Interface edits in a minibinder against the toxin RelE

The starting design is a 64-residue minibinder modelled with two helices lying against its target, the addiction module toxin RelE from Pseudomonadota.

Target sequence: MSNFELAIHPGAEKEWSKLDGSIKRRFKEKLATERLINPRIAKDALRELPDCYKIKITTPQYRLIYHVNDQERILTILAVTTRDDVYDELRARLK

Starting design: MLTKEQKEEIVKQAIDLFGTLIRNVLLLVRLSDSKEDTIRILKIYIKHFKKYSKEEKELYNKGQ

Target residues are labelled as such throughout; all others belong to the binder. On helix 1, R23 forms a salt bridge with target E5, N24 hydrogen bonds to the backbone of target F4 and L6, and L27, L28 and L31 cover a hydrophobic patch at target L6, A7, I8 and W16. Loop residue D33 and helix 2 residue D37 pair with a basic stretch at target K24, R25 and K28. Further along helix 2, I44 rests on target E29, A32 and T33. All structures and binding effects described here are computed rather than measured.

The first mutant carries Q6E, T20V and V25F. Of the original residues, only T20 has a steady contact, with target E5. The edits are predicted to be tolerated, with no clear change, so the starting design remains the running best. V20 lies against target N3 and E5, suggesting that the threonine hydroxyl is dispensable.

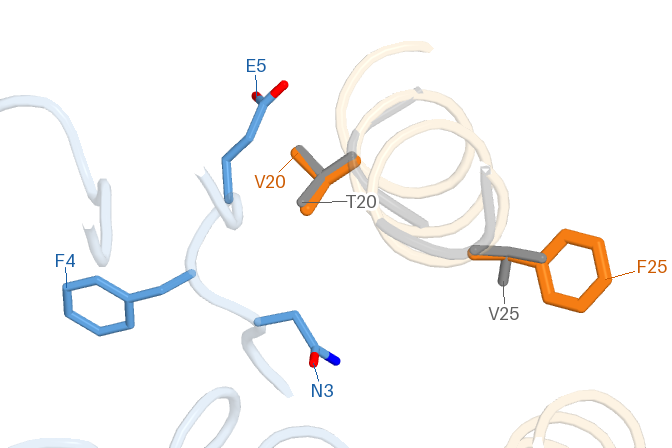
T20V and V25F with target N3, F4 and E5, showing old side chains in gray, new ones in orange and target residues in blue. Here and below, any dashes link polar atoms that lie close in one sampled model; the description keeps to bonds found in a majority of the models.

L28S and Y45H replace a leucine seated against target L6 and K28 and a tyrosine that grazes target A32 and L36. The pair is computed to be unfavorable and is dropped. S28 loses target L6 and only brushes target K28, while H45 sits much as the tyrosine did. Lost hydrophobic packing at position 28 is the likely cause.

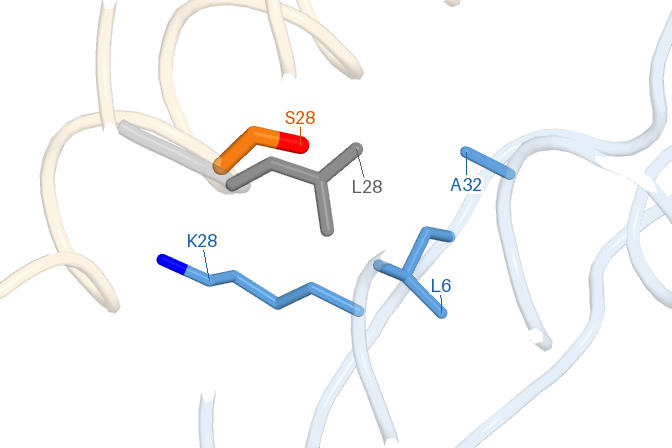
L28S with target L6, K28 and A32.

In the mutant L27K, L28I and F49A, the original leucines cover target L6, A7, I8 and K28, while F49 has no lasting contact. The predicted effect is negative. K27 keeps only target L6, I28 scarcely reaches target K28, and L31 loses target I8. A charged lysine and a β-branched isoleucine probably fit this patch less well than leucines.

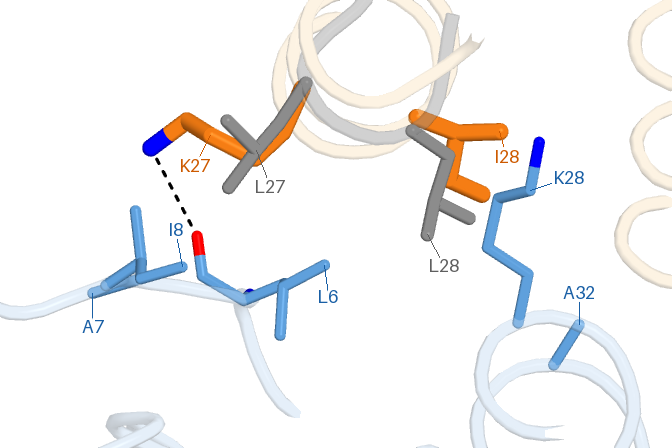
L27K and L28I with target L6, A7, I8 and K28.

N24A, L28M and L31F alter the asparagine bonded to the target backbone and the leucines on target L6, K28, I8 and W16. This set is predicted to be severely damaging, and no reliable binding pose emerges. Alanine cannot make the side-chain hydrogen bonds, and phenylalanine may crowd target W16, but the effects cannot be separated.

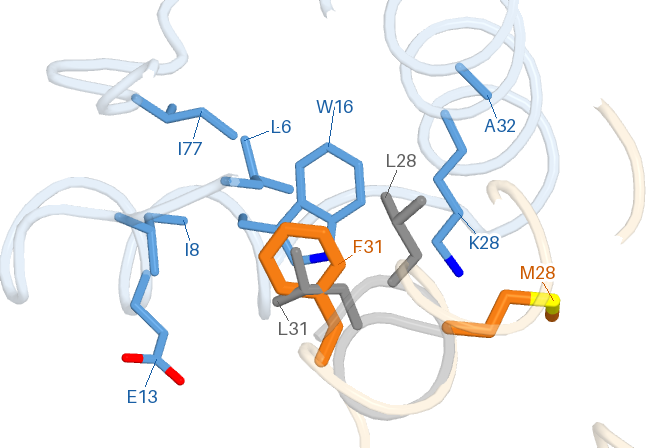
L31F and L28M with target L6, I8, W16 and K28.

Another mutant combines L21I, R30E and D33N. L21 and R30 lightly contact target M1 and E13, respectively, and D33 pairs with target K24. The combination is computed to be highly unfavorable, leaving the binder's placement uncertain. Electrostatics offers a plausible reason: N33 lacks the charge for a salt bridge, and E30 would put an acid near target E13.

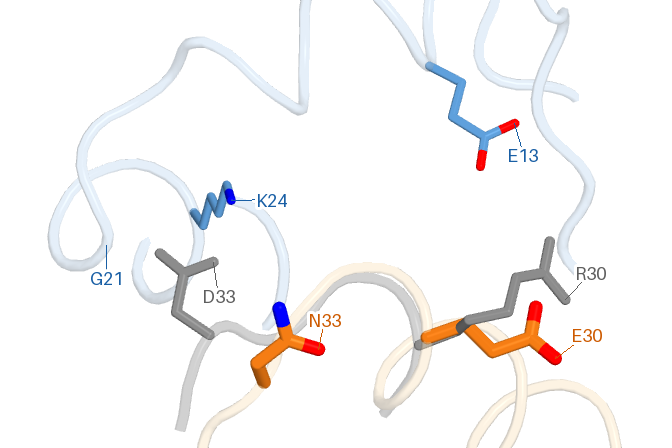
D33N and R30E with target E13, G21 and K24.

N24I, Y45M and H48G change the partner of the backbone at target F4 and L6, along with residues that skim target A32, L36 and M1. The predicted effect is negative. I24 touches target E5 and L36 but makes no hydrogen bonds, M45 and G48 have no steady contacts, and I44 loses target T33. The exposed target backbone probably needs a polar partner.

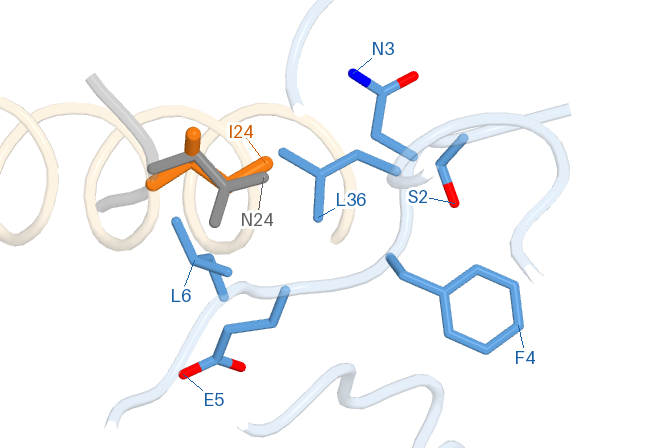
N24I with target F4, E5, L6 and L36.

R40M, K62A and Q64N are also made on the starting design. R40 lies against the like-charged target R25, whereas K62 and Q64 make no regular contact. The mutant is predicted to be advantageous and becomes the running best. M40 rests on target R25 and E29, D37 adds packing against target R25 and K28, and H48 hydrogen bonds to the backbone of target A32. Relief of charge repulsion is the likeliest explanation, although R40M is not tested alone.

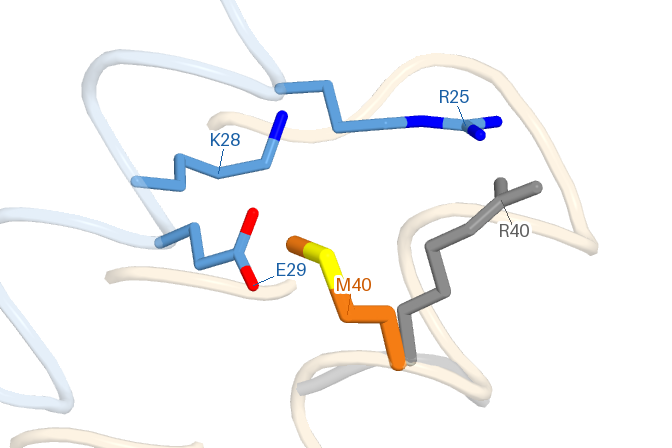
R40M with target R25, K28 and E29.

On this background, A14M changes a residue with no steady contact, and H48R changes the histidine bonded to target A32. The pair is computed to be favorable, and both edits are carried forward. R48 keeps the backbone hydrogen bond and also reaches target I37, while M14 stays off the target. The longer polar side chain may account for the gain, though an indirect effect of M14 is possible.

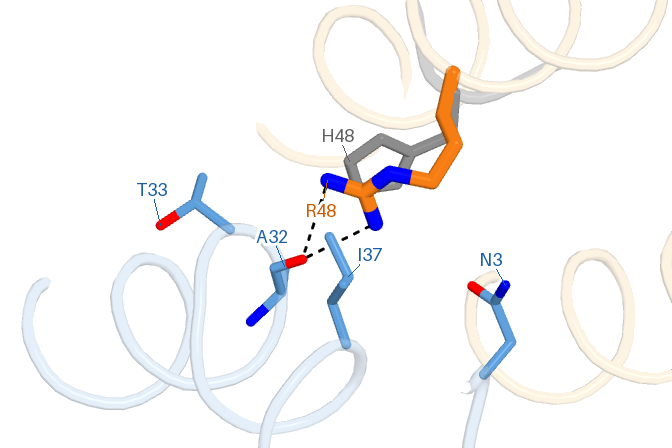
H48R with target N3, A32, T33 and I37.

R23A, L31I and D37A replace the salt-bridge partners of target E5, R25 and K28 and the leucine on target I8 and W16. Relative to the new running best, the predicted effect is strongly negative. No dependable pose is found, plausibly because the alanines give up charge pairing on both helices; the altered branching at position 31 may add to the cost.

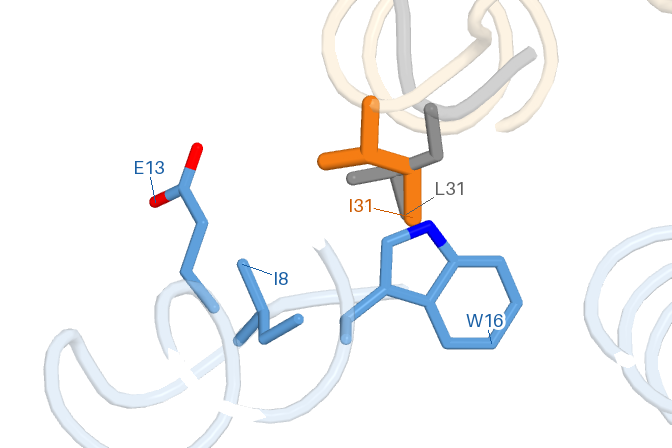
L31I with target I8, E13 and W16.

L28Y, D37Y and M40D affect residues that together contact target L6, R25, K28 and E29. The mutant is predicted to be very damaging and cannot be placed with confidence. Tyrosines may be too bulky around target K28, and the acid at position 40 apparently does not compensate for the one removed at 37.

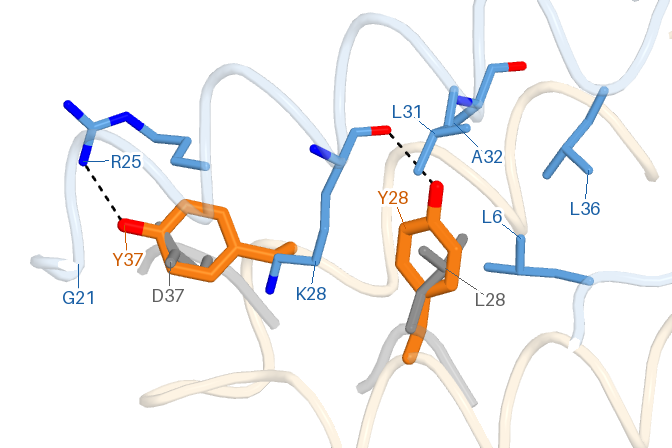
L28Y and D37Y with target L6, R25, K28 and A32.

M40Q and R48F replace the methionine on target R25 and E29 and the arginine on target A32 and I37. They are computed to be strongly unfavorable. Q40 retains only target R25, and F48 touches target M1 and I37 without the backbone hydrogen bond. D37 also loses its salt bridge to target K28, and L17 its packing on target N3. The lost polar interactions probably outweigh the new aromatic contact.

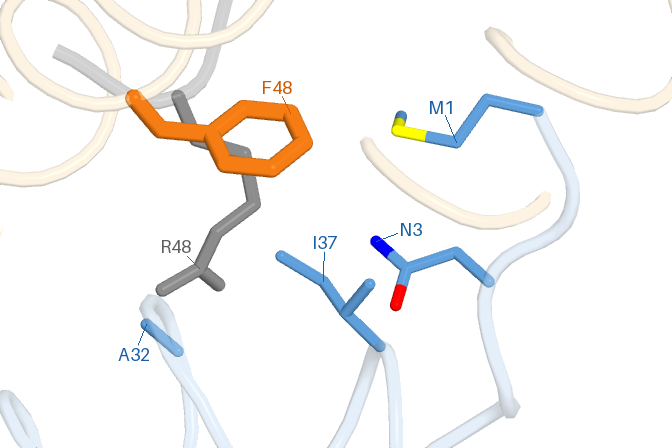
R48F with target M1, N3, A32 and I37, with the old binder superimposed on the new pose.

L21Y and E36L involve residues in only glancing contact with target N3 and R25, respectively. The predicted effect is large and negative. Y21 meets target M1, L36 has no steady partner, and L17 again leaves target N3. These modest changes do not explain the size of the effect.

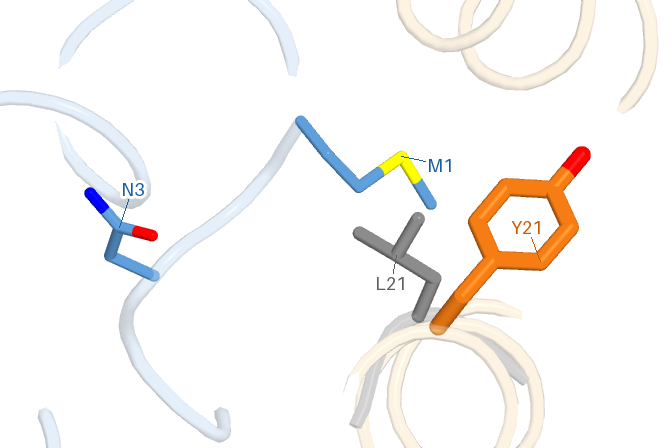
L21Y with target M1 and N3.

L31R, D33G and I44F span the interface: L31 sits on target I8 and W16, D33 pairs with target K24, and I44 covers target A32 and T33. The edits are predicted to be severely damaging, and the pose becomes uncertain. A charge on the hydrophobic patch, a missing salt bridge and extra bulk at position 44 could each contribute.

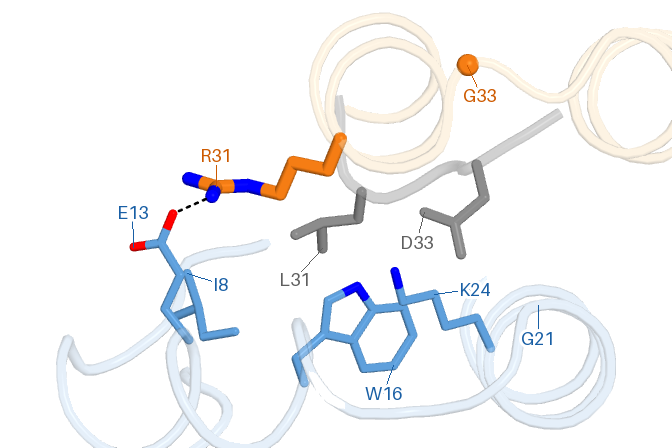
L31R and D33G with target I8, W16 and K24.

L28Y is next paired with Y45K. In the running best, L28 contacts target L6 and K28, and Y45 leans on target A32. This mutant is computed to be highly unfavorable and has no trustworthy pose. With D37 intact this time, the result again suggests that tyrosine is too large for position 28, though Y45K may share responsibility.

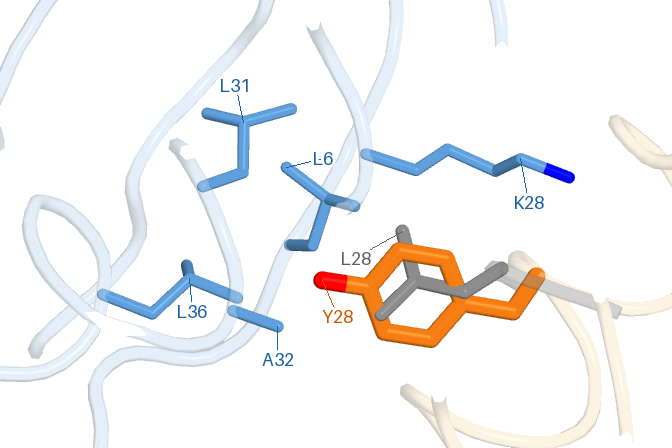
L28Y with target L6, K28, A32 and L36.

L21Q, D37Q and Y45F change a leucine that grazes target N3, the aspartate paired with target R25 and K28, and the tyrosine on target A32. The predicted effect is strongly negative. Q21 hydrogen bonds to target N3, Q37 bonds to target K28 and the backbone of target G21, and F45 keeps target A32, but L17 loses target N3. Neutral hydrogen bonds appear to be a poor substitute for the salt bridges.

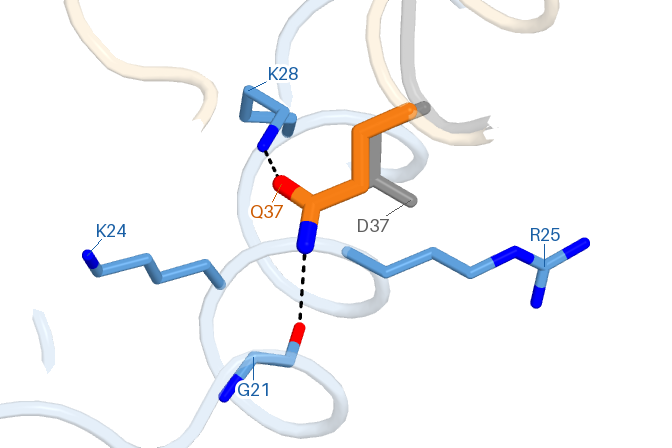
D37Q with target G21, K24, R25 and K28.

N24D, F49M and E56F replace the asparagine bonded to the backbone of target F4 and L6 and two residues without steady contacts. The set is predicted to be advantageous and becomes the running best. D24 hydrogen bonds to target N3 and the backbone of target L6, while M49 stays off the target. F56 and Y52 gather around target M1, Y52 bonds to the backbone of target S2, and R48 bonds to target N3, although Y45 loses its packing on target A32. Fuller engagement of the target's N-terminus probably explains the gain, which cannot be assigned to one edit.

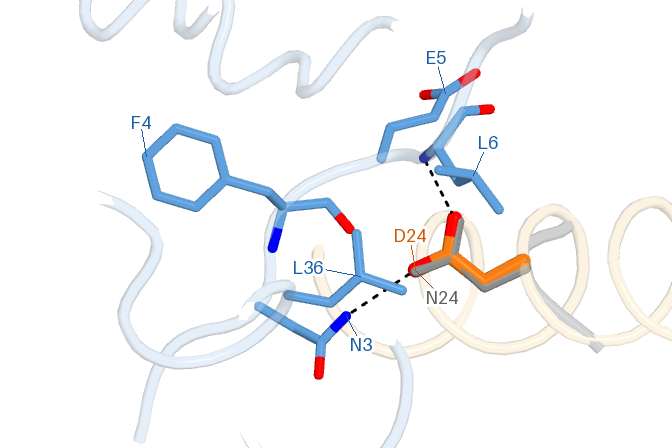
N24D with target N3, F4, E5 and L6.

L21R, L31R and R48P alter the leucine on target N3, the leucine on target I8 and W16, and the arginine linking target N3, A32 and I37. The mutant is computed to be very unfavorable, with no reliable placement. Proline probably disrupts helix 2 as well as removing the arginine's hydrogen bonds, and R31 again brings charge to a hydrophobic site.

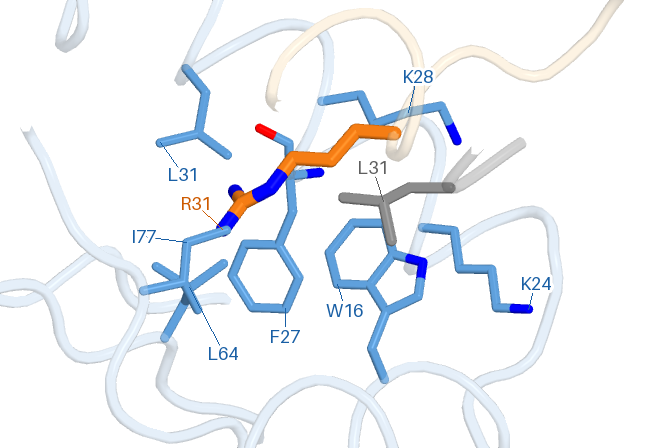
L31R with target W16, K24, F27 and K28, with the mutant superimposed on the earlier design's pose.

The best design overall carries A14M, N24D, R40M, H48R, F49M, E56F, K62A and Q64N. Its binding is computed to be far more favorable than that of the starting design, and its interface is predicted with confidence.

Final design: MLTKEQKEEIVKQMIDLFGTLIRDVLLLVRLSDSKEDTIMILKIYIKRMKKYSKEFKELYNAGN

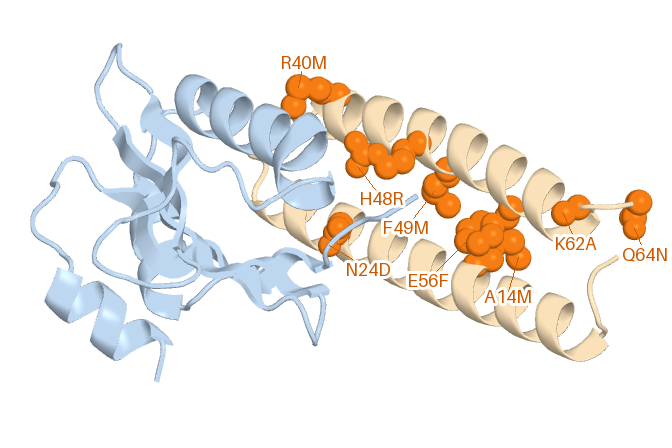
The final complex, with the target in pale blue, the binder in pale orange and side chains that differ from the start as orange spheres.

Because every mutant combines edits, preferences at single positions are inferences. The predictions favor leucines at 27, 28 and 31 over the patch formed by target L6, A7, I8 and W16, next to a small hydrogen-bonding residue, aspartate or asparagine, at 24. They also favor complementary charges: D33 and D37 facing target K24, R25 and K28, and R23 and R30 facing target E5 and E13. On helix 2, the preferred arrangement has an uncharged methionine at 40, isoleucine at 44, and an arginine at 48 that reaches both target N3 and the backbone of target A32. The target's N-terminus is best covered by mostly hydrophobic residues, with L17 and L21 on target N3, and Y52, E55, F56 and L59 around target M1.

The predictions disfavor designs that shrink, enlarge, reshape or charge the central leucines, neutralize D33 or D37, remove hydrogen bonding at 24 or 48, or place like charges beside target R25 or E13.